The binder covered a largely hydrophobic surface on a DnaJ C-terminal domain-containing protein from unclassified Gemmatimonadota, stretching from a short helix near the start of the target chain, across neighbouring loops, to the final helix and tail. Structures and binding outcomes here all come from computation, not experiment.

Target sequence: MDIHCTVPINIAQAVFGTRLKVRTLDGRRMVLKIPPGTSPGQKFRIRAQGVEKNGTRGDQLVEVTVSVPERLSPEQEELFKQFADRAGLKY

Starting design, a 78-residue minibinder: MNELKFKGKTMEELLLEMAPVAAKLYKKNAKNADSEEAKKKAREKSLEEAKEEFVKLFGGNEDAGELGAKFFKSLMSS

Co-folded model of the target and the binder:
């Protein structure tokens, strides 16, 4: 039986790729390589790390979400406002 | 959270539109990058090249593309 988990990554990790350490059901840590250009909601499969039944084992499905910073420096906030203004976006 | 909304788009939505553009450039520039230094240079080159792609993304607006690239880059280096 398959198991599902959700792991957040930041924008830089989504763009350039990263290596995630994901804990499996048996307590081991496995490295999941996230490729460059990973989309929000993209799922990655770790084979045979799900629930075992009758000698067969499901997989672990890792859904990746992309988080943005909750706080910006004053400099970053001003830069974003200038960007939005030039892009014709109202705020 | 304190999100700034811009004509029905959040900062998150804007960044998610920009990210695939930068990622495509990085995949190209890092194709043969075997060292951490080479990967770092590929990341920097990709962000520089992304300026022109961001201009296209924002309807040919060079100022929007440049400012967007600066903002996007600031998030990559923190």
């Amino acid at each position: 039986m398959d198991i599902h988990c959700t792991v957040p990554i930041n924008i830089a990790q989504a763009v350039f790729g990263t290596r995630l350490k994901v804990r499996t059901l048996d307590g081991r840590r496995m490295v999941l390589k996230i490729p460059p250009g990973t989309s929000p909601g993209q799922k990655f499969r770790i084979r045979a790390q799900g629930v075992e039944k009758n000698g067969t084992r499901g997989d672990q499905l890792v859904e990746v979400t992309v988080s943005v910073p909750e706080r910006l420096s004053p400099e970053q906030e001003e830069l974003f406002k200038q960007f939005a203004d030039r892009a014709g976006l109202k705020y | 959270m304190n999100e700034l909304k811009f004509k029905g788009k959040t900062m998150e939505e804007l960044l998610l539109e920009m990210a695939p553009v930068a990622a495509k450039l990085y995949k190209k520039n890092a194709k043969n990058a075997d060292s951490e230094e080479a990967k770092k240079k590929a990341r920097e080159k990709s962000l520089e090249e992304a300026k022109e792609e961001f201009v296209k993304l924002f309807g040919g607006n060079e100022d929007a593309g440049e400012l967007g690239a600066k903002f996007f880059k600031s998030l990559m280096s923190s």

The binder's first helix lay along target I11, V15, P36, V66 and V68, and its second reached target F16 and F83. Its third ran along the target's final helix, from Q76 to A87. Every change described below was made in the binder.

The first variant combined A64V and F72W in the third helix, and computed binding went up. A64 had touched only target A87, whereas valine also reached F83 and R86. Tryptophan kept the phenylalanine's contact with target I11 and added V15. Both larger side chains plausibly filled spare room against nonpolar atoms, though their contributions cannot be separated. Binder G8 and K9 also gained backbone hydrogen bonds to target G88 and K90, while binder N61 lost its bond to target R86. This became the running best.

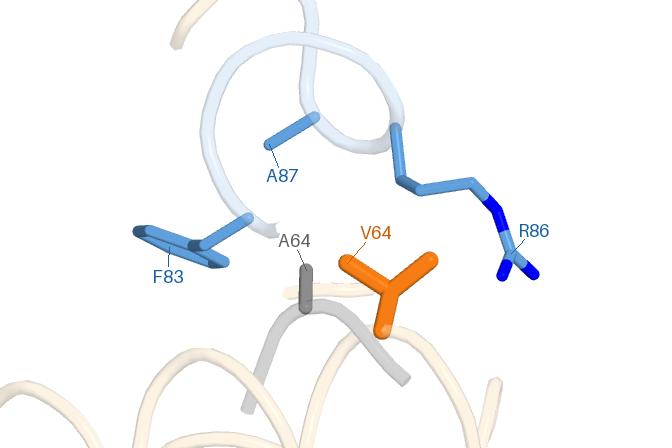
A64V beside target F83, R86 and A87, with the old side chain gray, the new one orange and target residues blue. Only one of the repeated predictions is pictured each time, with dashes for its possible hydrogen bonds; the discussion ignores those that don't recur across predictions.

L16T with A22W, both in the first helix, gave a large predicted loss. L16 had rested on target V66 and A22 on target V15, but the variant could not be placed with confidence. Threonine is shorter and less suited to a helix than leucine, and tryptophan may have been too big for an alanine's space.

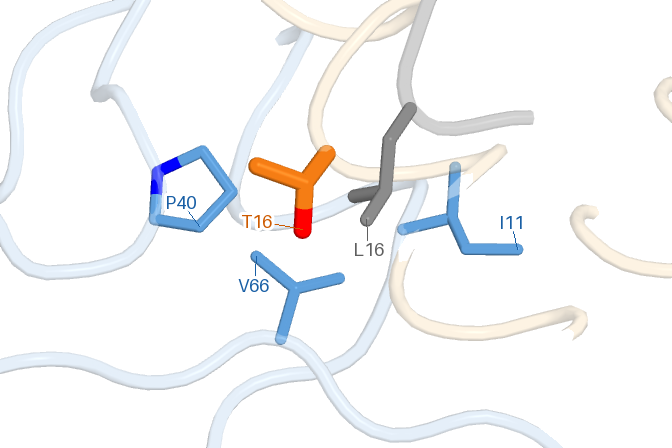
L16T with target I11, P40 and V66.

R43Q and F71I together were predicted to be very damaging. R43, in the second helix, had lain against target F16, and F71, in the third, had spanned target L72, L79 and F80. No reliable binding geometry emerged. Isoleucine preserves hydrophobicity but not the broad ring, which may have been needed to bridge those residues.

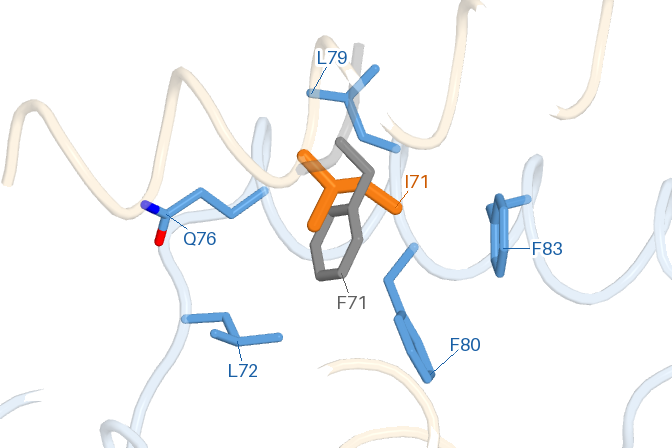
F71I among target L72, Q76, L79, F80 and F83.

With L67I and S74Y in the third helix, computed binding fell sharply. L67 had fitted against target Q82, F83 and R86, and S74 had hydrogen-bonded to target Q76. The new complex was too uncertain to read. Isoleucine branches closer to the backbone than leucine, and tyrosine holds its hydroxyl much farther out than serine, so either could have spoiled a close fit.

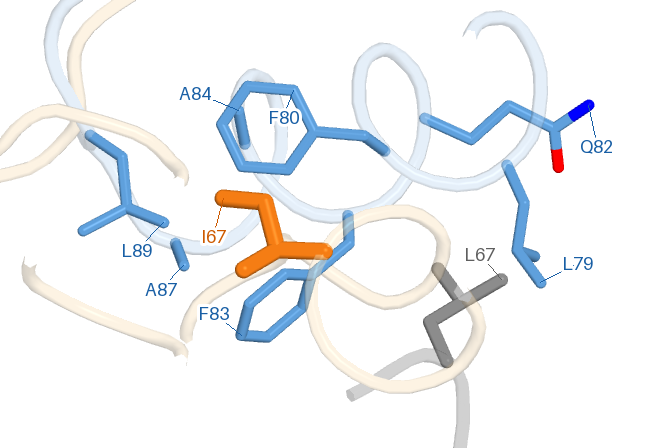
L67I near target L79, Q82, F83 and A87, with the variant overlaid on the earlier design's pose.

K7N and K27E were predicted to impair binding severely. K7, in the binder's opening loop, had only grazed target G88, while asparagine packed against L89 and hydrogen-bonded to the K90 backbone. Binder F6 also gained contacts, and E27 in the first helix still touched target P36. However, binder G8 and K9 lost their backbone bonds, and binder L14 left target F83. The loop seems to have traded its pairing with the tail for a less favorable one, although the charge reversal at 27 may also have mattered.

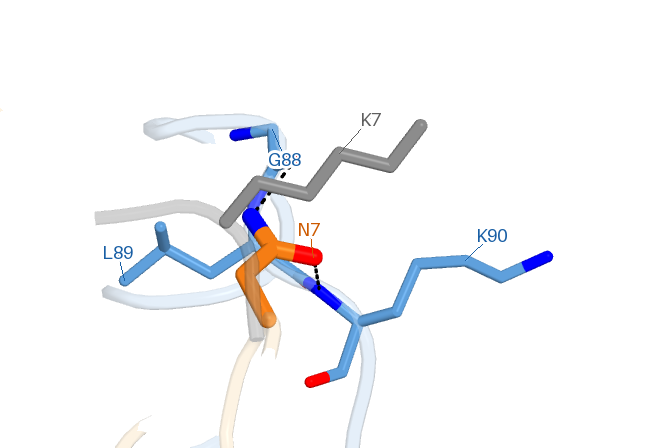
K7N with target G88, L89 and K90, the old binder overlaid on the new pose.

Pairing R43Q with L67F greatly reduced predicted binding. The arginine had covered target F16 and the leucine had met target Q82, F83 and R86; afterwards there was no trustworthy placement. Glutamine offers an aromatic ring less reach and no positive charge, and phenylalanine may have crowded the target helix. R43Q had now appeared in two losses, but never alone.

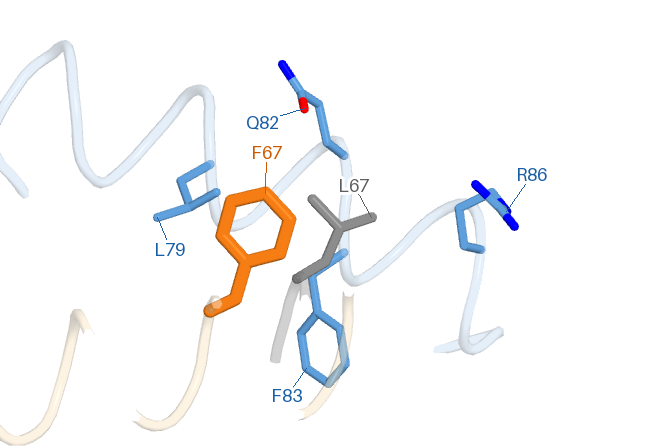
L67F beside target L79, Q82, F83 and R86, with the variant overlaid on the earlier design's pose.

L15Y and A19L in the first helix brought a steep predicted loss. L15 had touched target I11 and V68, and tyrosine kept only V68. A19 had skimmed target I11 and V15, whereas leucine packed against A14 and V15. The backbone bonds from binder G8 and K9 disappeared, as did binder L14's contact with target F83. The added bulk may have kept the helix from seating closely.

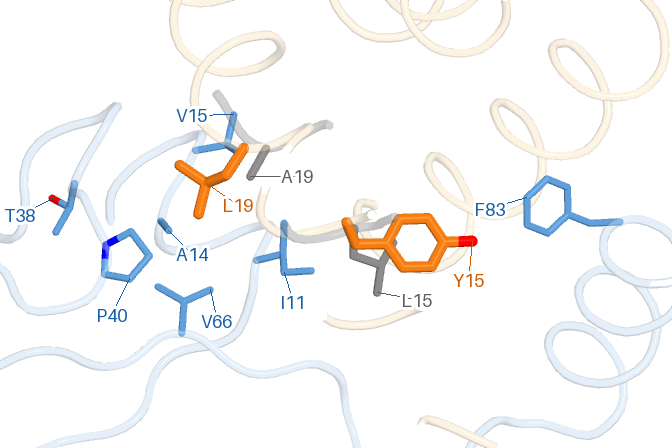
L15Y and A19L with target I11, A14, V15, P40 and V66.

Computed binding also dropped far for K9L with L15E. K9, in the opening loop, had bonded to target K90 through its backbone, which leucine could in principle still do. The likelier problem was a charged glutamate where L15 had met the nonpolar target I11 and V68, but the model was too uncertain to show this.

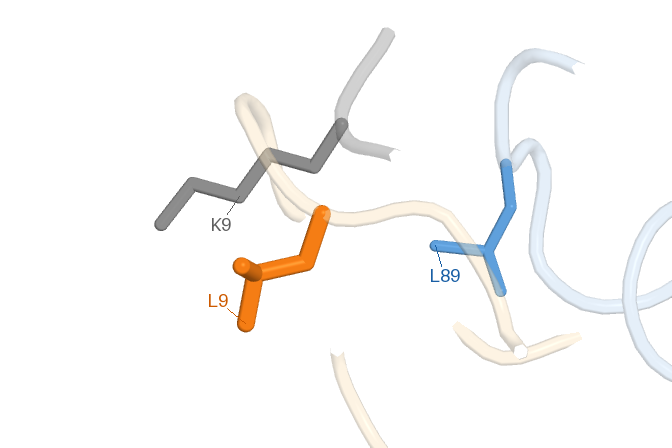
K9L near target L89, with the variant overlaid on the earlier design's pose.

K9R and M76F were predicted to be highly damaging despite their conservative chemistry. Arginine held no lasting contact, so the backbone bond to target K90 was gone, along with binder G8's bond to target G88. In the third helix, M76 had touched target I11, A12, V15 and F16, and phenylalanine kept all but V15. Binder S74 also lost a hydrogen bond to target Q76. A rigid ring may fit this patch less well than flexible methionine.

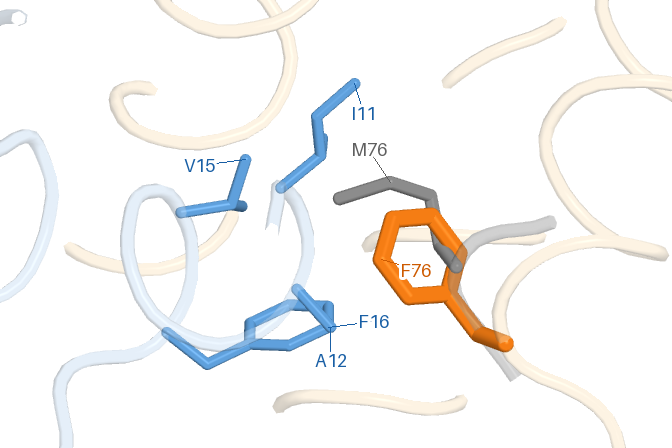
M76F against target I11, A12, V15 and F16.

V64W with K70H, both in the third helix, lowered computed binding substantially. V64 had nestled against target F83, R86 and A87, and K70 had lain on target L79. With no dependable complex to inspect, I can only infer that tryptophan overfilled the valine's site, or that histidine could not replace lysine's long aliphatic stem.

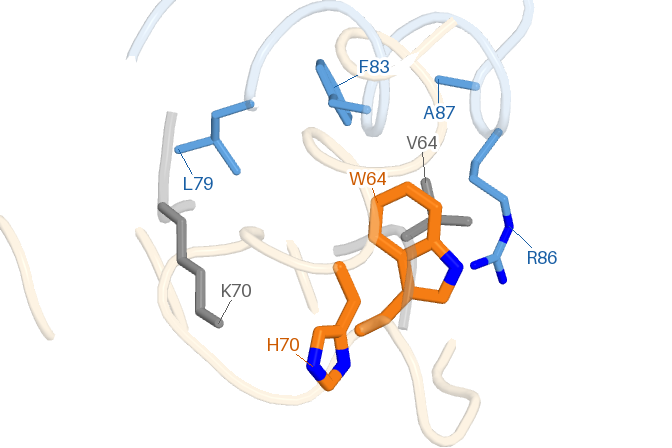
V64W and K70H with target L79, F83, R86 and A87, the variant overlaid on the earlier design's pose.

For K9V with L67Y, the result was a major predicted loss. K9 had paired with the target K90 backbone and L67 with the side of the target helix at Q82, F83 and R86, but the variant's position was unresolved. Valine may have altered the loop's shape, and tyrosine, like the other replacements at 67, may have lacked leucine's fit.

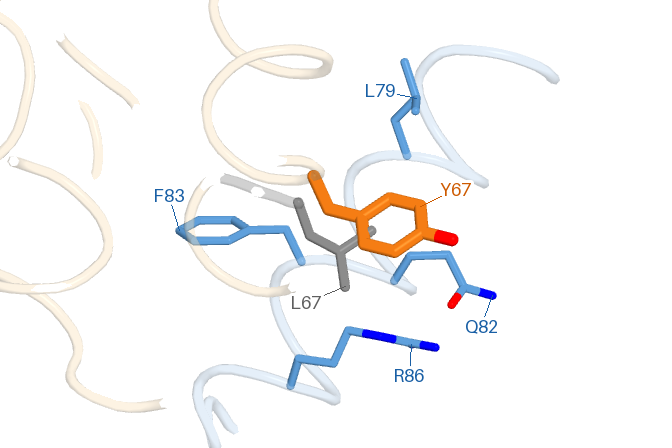
L67Y with target L79, Q82, F83 and R86.

L14F and N61H improved predicted binding. In the first helix, phenylalanine touched the same target residues as leucine, F83 and L89, perhaps covering them more fully and adding aromatic packing. Loop position 61 had no persistent target contact before or after, and binder M76 lost touch with target F16. L14F is the more natural explanation, but the contacts do not settle it. Both changes were carried forward into the new running best.

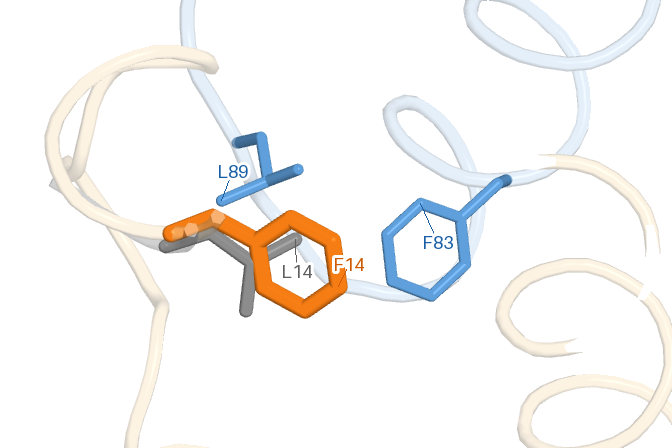
L14F beside target F83 and L89.

On that background, L16K and K70R sent computed binding far down. L16 had packed on target V66 and K70 on target L79, and neither replacement kept a stable contact. The binder shifted, separating its F14, L15 and L75 from target L89, V68 and P69, respectively. Lysine, like threonine earlier, probably made a poorer partner for the target valine than leucine did.

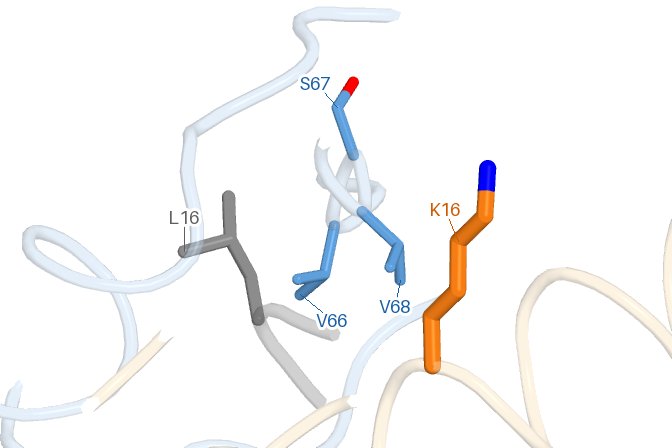
L16K near target V66, S67 and V68, the old binder overlaid on the new pose.

E12D with Y26R, in the first helix, was predicted to impair binding greatly. E12 had leaned on target V68, and Y26 had bridged target F16 and P36. No convincing arrangement was found for the variant. Aspartate shortens the nonpolar stem, and arginine gives up a ring well suited to packing on phenylalanine and proline.

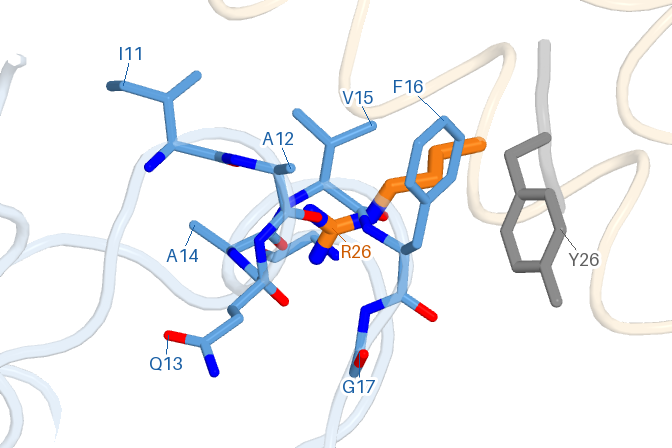
Y26R near target V15, F16 and G37, with the variant overlaid on the earlier design's pose.

Predicted binding was much reduced by L67K and F71Q. These third-helix residues had formed a continuous hydrophobic surface, L67 against target Q82 and F83, and F71 against target L72, L79 and F80. Making both polar probably removed much of the incentive to bury that surface, and the binder had no well-defined position.

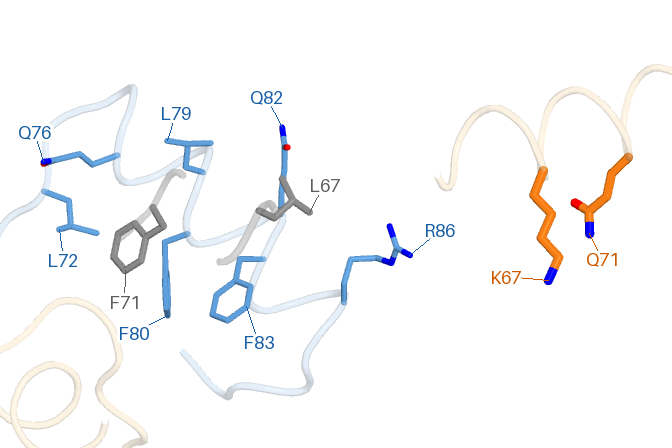
F71Q and L67K with target L72, L79, F80, Q82 and F83, the variant overlaid on the earlier design's pose.

V64Q with S74Y produced a heavy predicted loss. Valine had packed against target F83, R86 and A87, and serine had hydrogen-bonded to target Q76; the variant's contacts could not be assigned reliably. Both replacements were larger, and glutamine brought an amide to a mostly nonpolar contact. As in its earlier appearance, S74Y could not be judged apart from its partner.

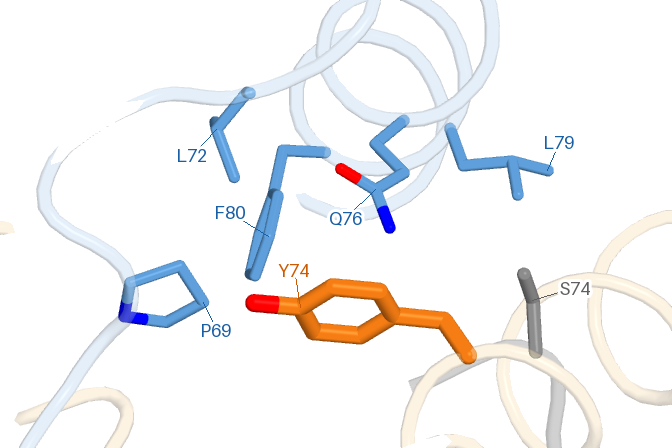
S74Y among target P69, L72, Q76, L79 and F80.

The best design overall carried L14F, N61H, A64V and F72W. Its predicted binding was far better than that of the starting design, and its interface was modelled with confidence.

Final sequence: MNELKFKGKTMEEFLLEMAPVAAKLYKKNAKNADSEEAKKKAREKSLEEAKEEFVKLFGGHEDVGELGAKFWKSLMSS

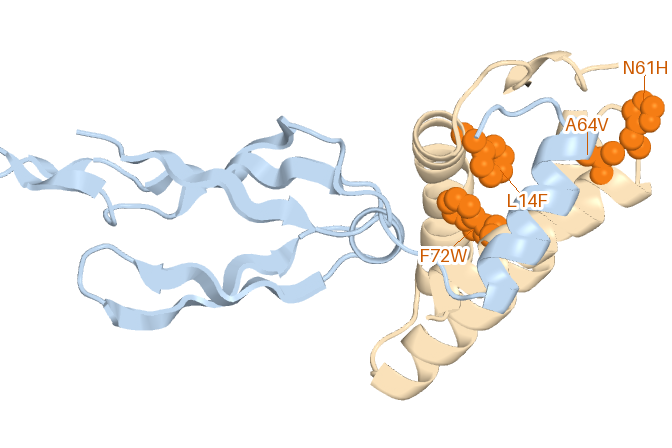
The whole final complex, with the target pale blue, the binder pale orange and the side chains that differ from the start as orange spheres.

Because changes always came in pairs, preferences at single positions remain inferences. The predictions favor closely fitted hydrophobic side chains along the target's final helix: binder F14, V64 and L67 around target F83, and binder F71 across target L72, L79 and F80. Around target I11, they favor leucine at binder position 15, tryptophan at 72 and methionine at 76. Binder L16 suited target V66, and binder Y26 and R43 covered target F16.

At the edges, the favored design kept backbone pairing from binder G8 and K9 to target G88 and K90, a small hydrogen-bonding serine at 74 beside target Q76, and a salt bridge from binder D63 to target R86, which no variant tested. Modest enlargement of existing nonpolar contacts accompanied both predicted gains. The predictions argue against polar or charged replacements at binder 15, 16, 64, 67 and 71, large rings at 22, 64, 67 and 74, and changes that loosen the opening loop from the target's tail.